Notes on a minibinder for Csm2, one edit at a time

The target was Csm2 from Epsilonproteobacteria, a small protein of the type III CRISPR interference complex. The binder was a minibinder of 89 residues, built mostly of helices. Everything said here about structure or binding was computed by a structure prediction model; none of it was measured at the bench.

Target sequence: MIVLNLKEDKELLNETAKEWAEKIKRTKKTQVRNFYDKVLELEEKIKKEDFDDVLPFIKMLNSKVAYAVNRRVASREFQEMIESCIKQIDTKEKFNTFKLFFEAVIGFYKGE

Starting binder sequence: PSEEELEGLSPKERELALFWRPSRLMQRLDPAYDIVMALARGFRRILRERGLARSEEDEERKVDRFRSIVIDILEAIVIEEDEEERRRQ

The starting design laid three of its helices against the target. Helix 2 carried most of the nonpolar contact. The binder's F19 and W20 packed among the target's K38, E41, L42, K45, F57, M60, L61 and K64, while L16 sat on F57. Beside them, the binder's E15 paired with the target's K45, and K12 reached the backbone of D53. Helix 3 met a more polar strip: M26 packed on N34, L29 on T30, and Y33 on V73 with a hydrogen bond to Q31, while D30 and D34 both formed salt bridges with R71. Helix 4 closed the far edge, where S68 and D72 held the target's K28, I71 packed on K28 and V73, and E75 bonded to T30. The binder's R67 lay against the target's R72, a pairing of like charges. This was the first reference, and each later design was compared with the best one so far.

The first design carried L16->I/W20->F, both on helix 2. L16 packed on the target's F57; W20 covered K38, M60, L61 and K64, and its side chain bonded to the backbone of F57. What L16->I/W20->F produced, where the target is concerned, was much weaker predicted binding. I16 still packed on F57, but F20 kept only M60 and K64 and lost the hydrogen bond. The smaller ring, which has no polar group, probably accounts for those lost contacts, though the two edits were not tested apart. The reference stayed as it was.

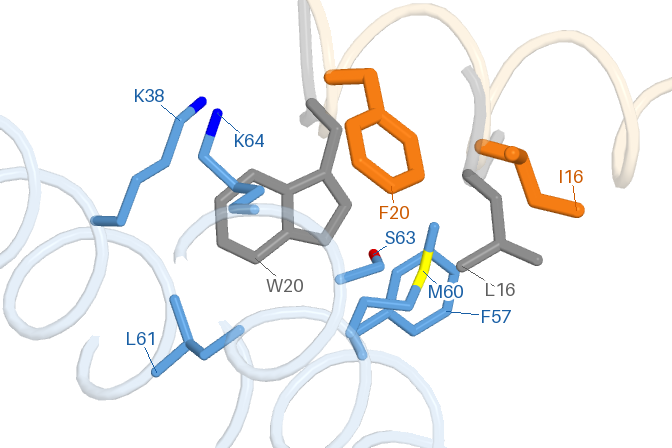
The L16->I/W20->F edits with the target's K38, F57, M60, L61, S63 and K64; the old side chains are gray, the new ones orange and the target's residues blue. Only one of the repeated predictions is pictured each time, with dashes for its possible hydrogen bonds; some don't hold up in repeat predictions, and the text doesn't count them.

The next design carried L16->Y/F19->Y. In the reference, L16 rested on the target's F57, and F19 packed on K38, E41, L42, K45 and F57 while its backbone bonded to K38. Under L16->Y/F19->Y, the interface with the target was predicted to become much weaker. The model could not place either tyrosine reliably, so there were no new contacts to read. One possible reason is that the added hydroxyls suit this largely nonpolar patch poorly, but the pair leaves open which edit mattered. The reference did not change.

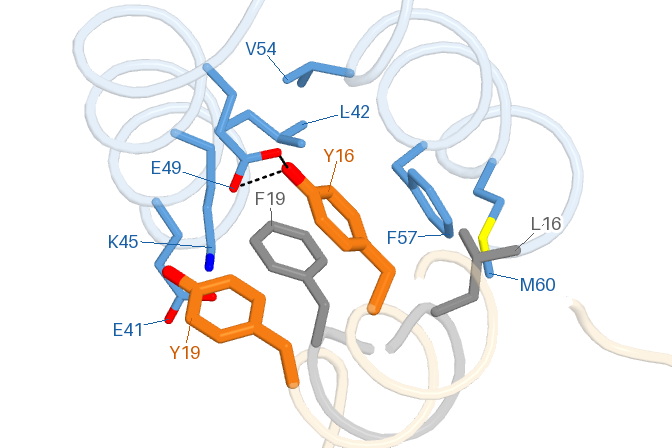
The L16->Y/F19->Y edits with the target's E41, L42, K45, E49, V54, F57 and M60.

L16->F/R21->E came next. L16 packed on the target's F57, and R21, in the loop after helix 2, came only just within reach of K38. The L16->F/R21->E variant was predicted to bind the target about as well as the reference. F16 still packed on F57, and E21 stayed at the margin near K38. W20 gained packing on F57 but lost its hydrogen bond to that residue's backbone. A nonpolar side chain had replaced another at position 16, which may be why little changed. The reference was kept.

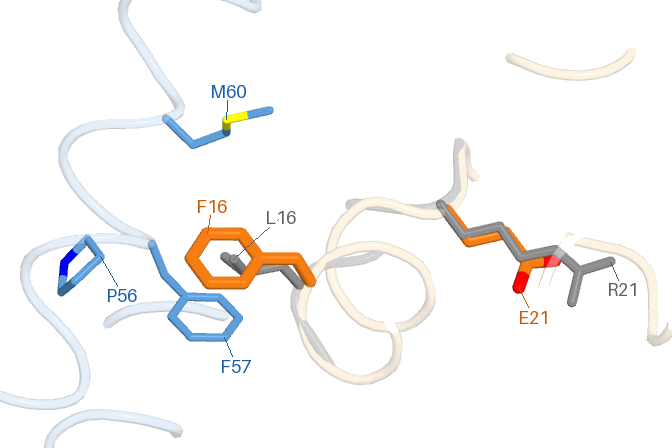
The L16->F/R21->E edits with the target's P56, F57 and M60.

The following design moved to helix 3 with D30->F. D30 made a salt bridge to the target's R71, and its backbone bonded to the same residue. What D30->F produced, where the target is concerned, was much weaker predicted binding. F30 packed on the target's Y67 and kept the backbone bond to R71, but the salt bridge was gone. The likely reason is that ring packing did not make up for a lost negative charge beside an arginine. D30 therefore remained in the reference.

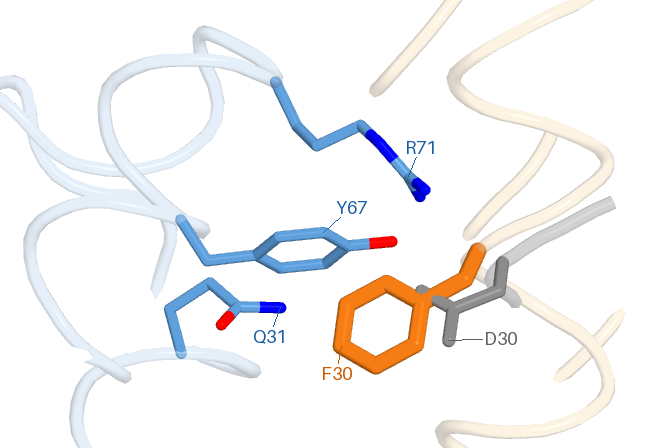
The D30->F edit with the target's Q31, Y67 and R71.

The same position was then changed by D30->E, again starting from an aspartate paired with the target's R71. Under D30->E, the interface with the target was predicted to become stronger. E30 kept the salt bridge to R71, and it also packed on Y67 and formed a hydrogen bond with it, though the backbone bond to R71 was no longer seen. The longer acid probably reaches both residues while keeping its charge. This design became the new reference, so E30 was carried forward.

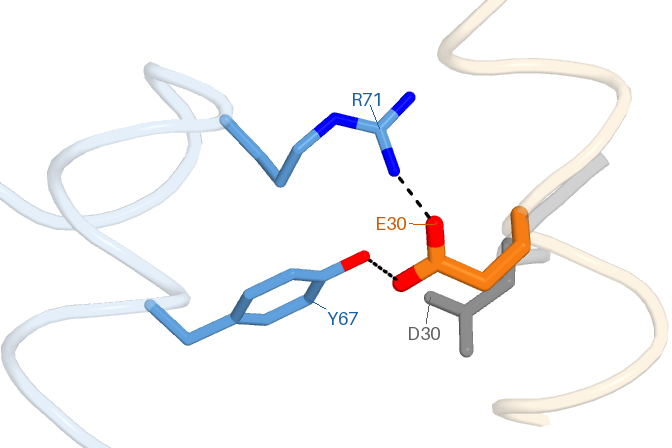
The D30->E edit with the target's Y67 and R71.

Next was Y33->N, one turn further along helix 3. In the new reference, Y33 packed on the target's V73. The Y33->N variant was predicted to bind the target much worse. N33 turned to R71, packing on it and bonding to both its side chain and its backbone, while the contact with V73 disappeared. More hydrogen bonds did not help here, perhaps because the small polar side chain gave up the aromatic surface that had covered the valine. The reference kept Y33.

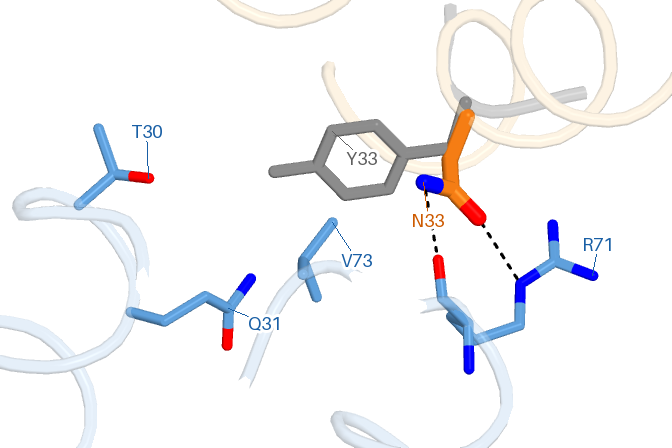
The Y33->N edit with the target's T30, Q31, R71 and V73.

M26->N followed, at the start of the helix 3 contact. M26 packed on the target's N34. What M26->N produced, where the target is concerned, was weaker predicted binding. N26 replaced the packing with a hydrogen bond to N34. The like-for-like polar pairing looks reasonable on paper, but the loss of nonpolar surface may have cost more than the bond returned. M26 stayed in the reference.

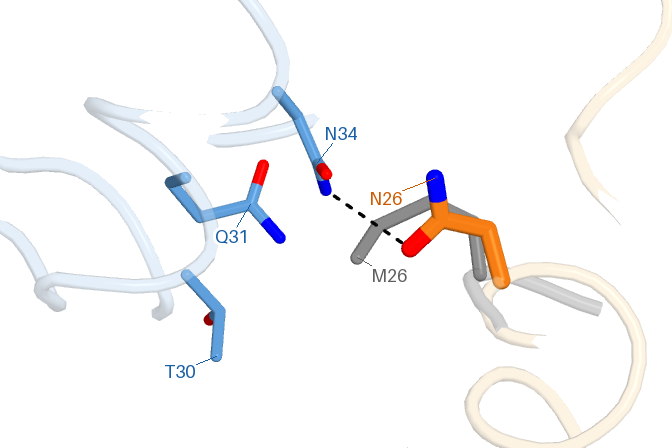
The M26->N edit with the target's T30, Q31 and N34.

The next design returned to position 30 with E30->N. E30 bonded to and packed on the target's Y67 and made a salt bridge with R71. Under E30->N, the interface with the target was predicted to become weaker. N30 kept only a backbone bond to R71. Elsewhere Y33 gained a hydrogen bond to T30, and K12 lost its bond to the backbone of D53. Asparagine carries no charge, so it cannot form the salt bridge with R71, and this probably explains much of the result. E30 was retained.

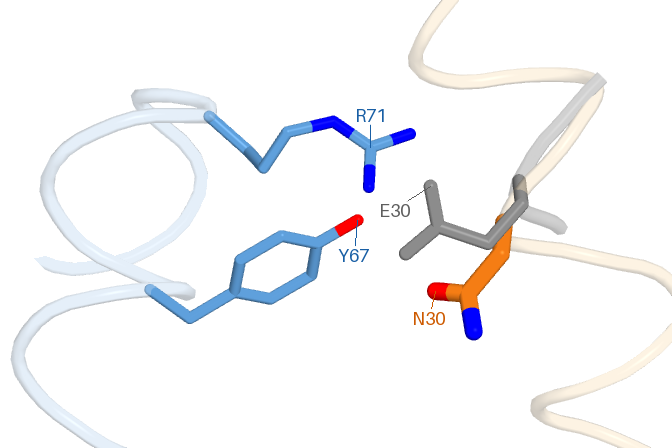
The E30->N edit with the target's Y67 and R71.

K12->L/S68->N changed two helices at once. K12 packed on the target's F57 and bonded to the backbone of D53, while S68 held K28 with both its side chain and its backbone. The K12->L/S68->N variant was predicted to bind the target much worse. L12 kept the packing on F57 but lost D53, and N68 kept only its side-chain bond to K28. E30 also gave up its contacts with Y67 for a backbone bond to R71. Polar contacts were lost at both sites, and this design alone could not say which loss weighed more. The reference was unchanged.

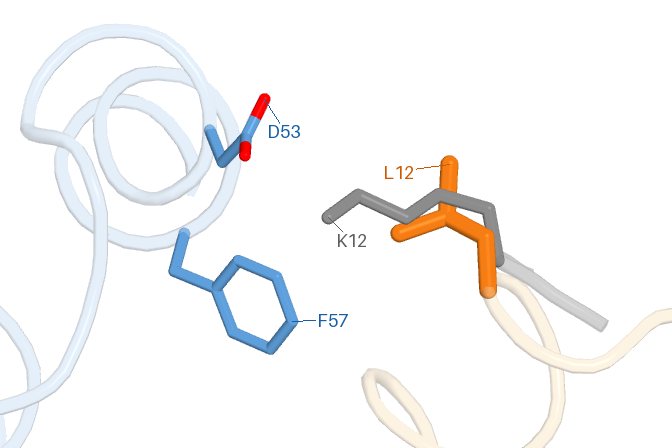
The K12->L edit with the target's D53 and F57.

S68->Q then altered the helix 4 site alone. S68 again held the target's K28 through its side chain and its backbone. What S68->Q produced, where the target is concerned, was much weaker predicted binding. Q68 bonded to K28 and to the backbone of R72, but the backbone bond to K28 was lost. The binder's D64 gained a salt bridge with R26, and E30 lost its packing on Y67. The larger side chain may fit badly where serine sat close to K28. S68 stayed.

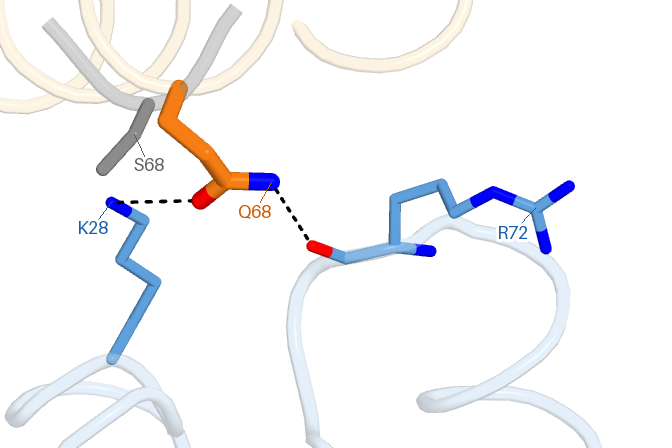
The S68->Q edit with the target's K28 and R72.

M26->E went back to the methionine that packed on the target's N34. Under M26->E, the interface with the target was predicted to become weaker. E26 was left with only a marginal contact to N34. The likely reason is that a charged side chain found no partner here and gave up the nonpolar packing. The reference kept M26.

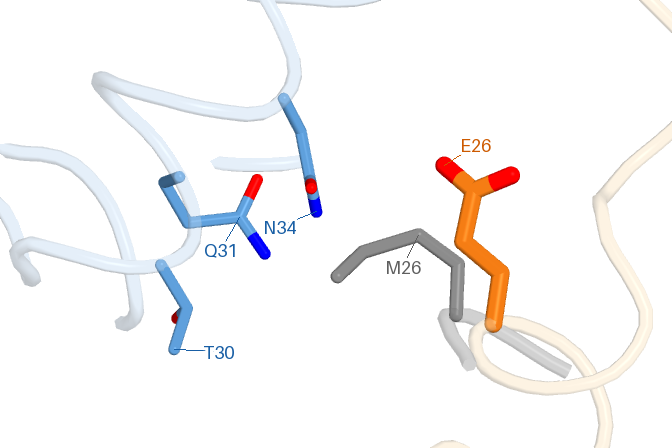
The M26->E edit with the target's T30, Q31 and N34.

Y33->F removed only the hydroxyl from the tyrosine that packed on the target's V73. The Y33->F variant was predicted to bind the target much worse. F33 still packed on V73, while E30 lost its packing on Y67. The contacts do not fully explain so large a drop. The missing hydroxyl, which had bonded to Q31 in the starting design, may be part of it. Y33 remained.

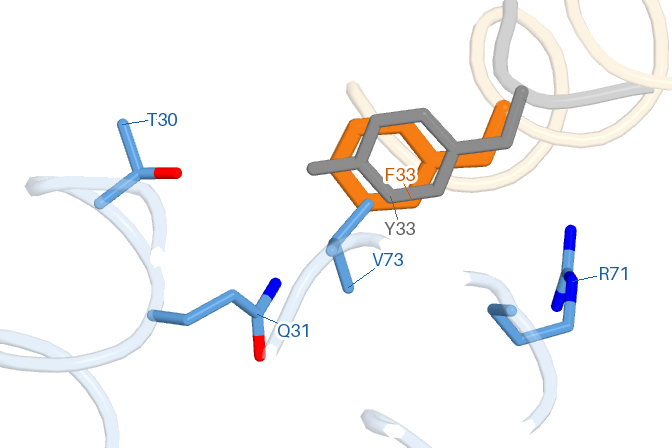
The Y33->F edit with the target's T30, Q31, R71 and V73.

L16->M/I71->T paired helix 2 with helix 4. L16 packed on the target's F57 and M60, and I71 packed on K28. What L16->M/I71->T produced, where the target is concerned, was tighter predicted binding. M16 kept F57 and M60 and added P56, and T71 still packed on K28. The long, flexible methionine may cover the nonpolar patch more fully, but the two edits came together and neither can be given the credit. This design became the new reference, with M16 and T71 carried forward.

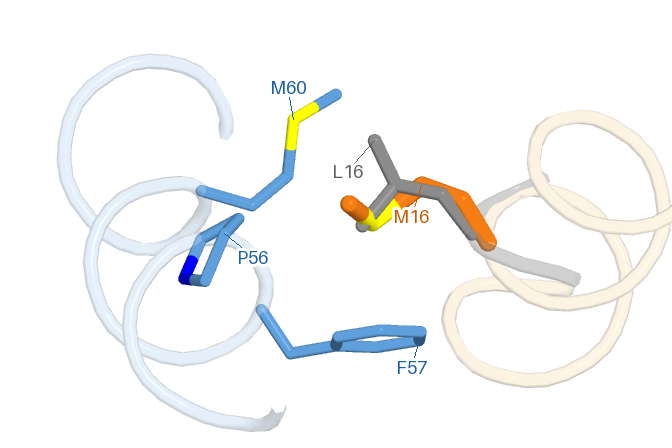
The L16->M edit with the target's P56, F57 and M60.

Y33->A cut the tyrosine back to a methyl group. Y33 packed on the target's V73 and bonded to Q31. Under Y33->A, the interface with the target was predicted to become weaker. A33 was left with slight contact to R71 and V73, although L29 gained packing on T30 and E30 gained a backbone bond to R71. The side chain was probably too small to replace either of the tyrosine's contacts. The reference stayed put.

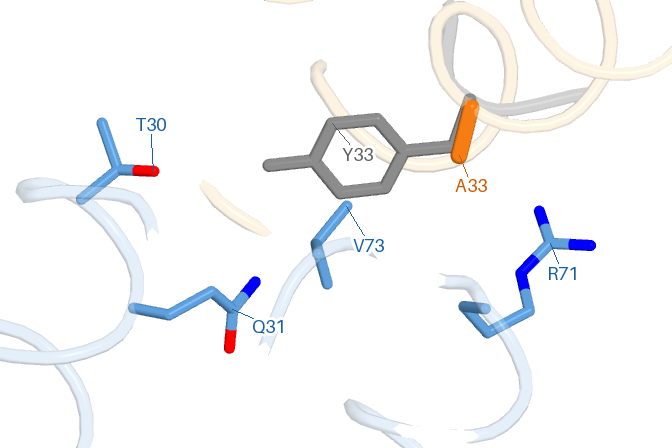
The Y33->A edit with the target's T30, Q31, R71 and V73.

K12->R/R21->A came next. In this reference K12 had no steady contact with the target, and R21 only grazed K38. The K12->R/R21->A variant was predicted to bind the target about as well as the reference. R12 formed a salt bridge with E49, bonded to the backbone of D53 and packed on F57, but it also lay near the like charge of K45. That repulsion may have offset the gains. A21 still only grazed K38. The reference was not replaced.

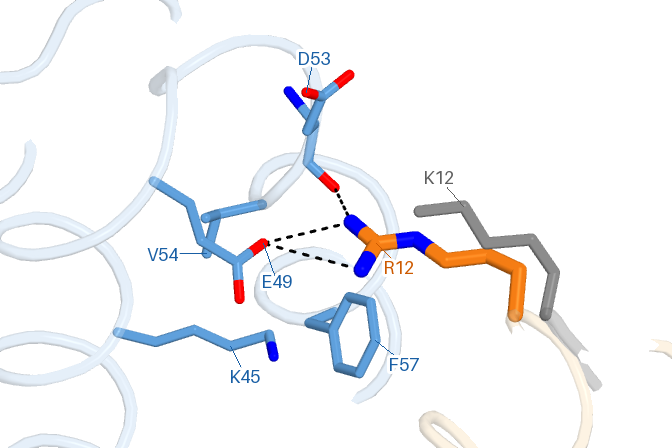
The K12->R edit with the target's K45, E49, D53, V54 and F57.

D64->R/D72->Q changed two acids on helix 4. D64 had no steady contact with the target, while D72 made a salt bridge with K28. What D64->R/D72->Q produced, where the target is concerned, was much weaker predicted binding. R64 still touched nothing steadily, and Q72 kept only a faint contact with K28. E30 and E75 also lost packing, on Y67 and T30. The lost charge pair with K28 is the likeliest reason, though adding a positive charge at position 64 could have contributed. Both acids stayed in the reference.

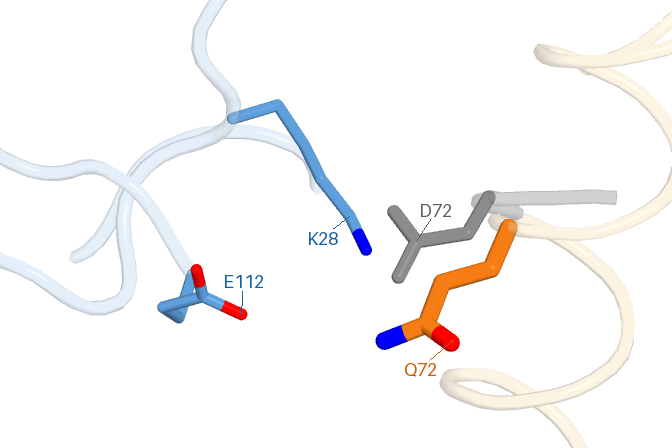
The D72->Q edit with the target's K28 and E112.

E7->A/R65->E altered two residues, on helices 1 and 4, that had no steady contact with the target. Under E7->A/R65->E, the interface with the target was predicted to become neither stronger nor weaker. A7 and E65 made no steady contact either, which fits the result. The reference stood.

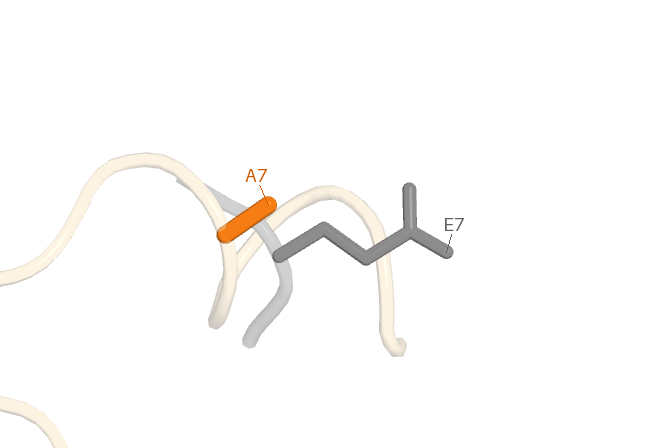
The E7->A edit, with no target residue close enough to be drawn.

The best design overall was therefore the one carrying D30->E, L16->M and I71->T, and it was predicted to bind far better than the start.

Final binder sequence: PSEEELEGLSPKEREMALFWRPSRLMQRLEPAYDIVMALARGFRRILRERGLARSEEDEERKVDRFRSIVTDILEAIVIEEDEEERRRQ

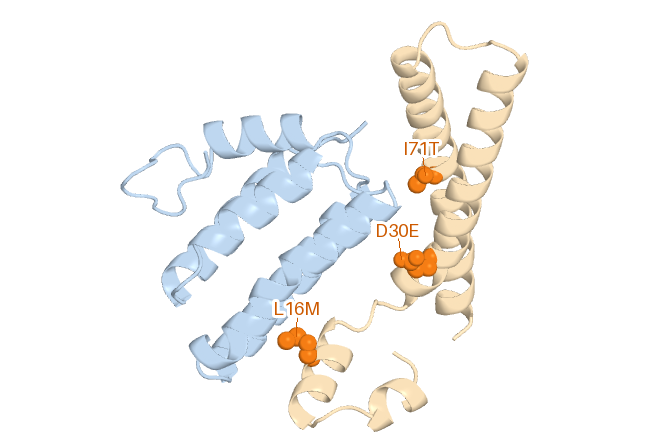
The whole final complex, with the target pale blue, the binder pale orange and the side chains that differ from the start shown as orange spheres.

Taken together, the predictions favor a binder that gives this target a nonpolar helix flanked by well-placed acids. Around the target's P56, F57 and M60, position 16 wants a nonpolar side chain: phenylalanine was tolerated, and methionine was part of an improvement shared with I71->T. F19 and W20 look worth keeping, although each was changed only alongside position 16. Position 30 needs a negative charge for R71, and glutamate, which also reached Y67, was favored over aspartate, asparagine and phenylalanine. Position 33 wants the whole tyrosine, since phenylalanine, asparagine and alanine all did worse. Position 26 favors methionine over asparagine or glutamate. Near the target's K28, position 68 favors serine over glutamine, and probably over asparagine, while D72 probably matters for its charge. What to avoid is trading packing or a salt bridge for a lone hydrogen bond, and placing new positive charge near the target's lysines and arginines without a clear gain. Edits at positions with little or no target contact, such as 7, 21 and 65, changed little in the predictions.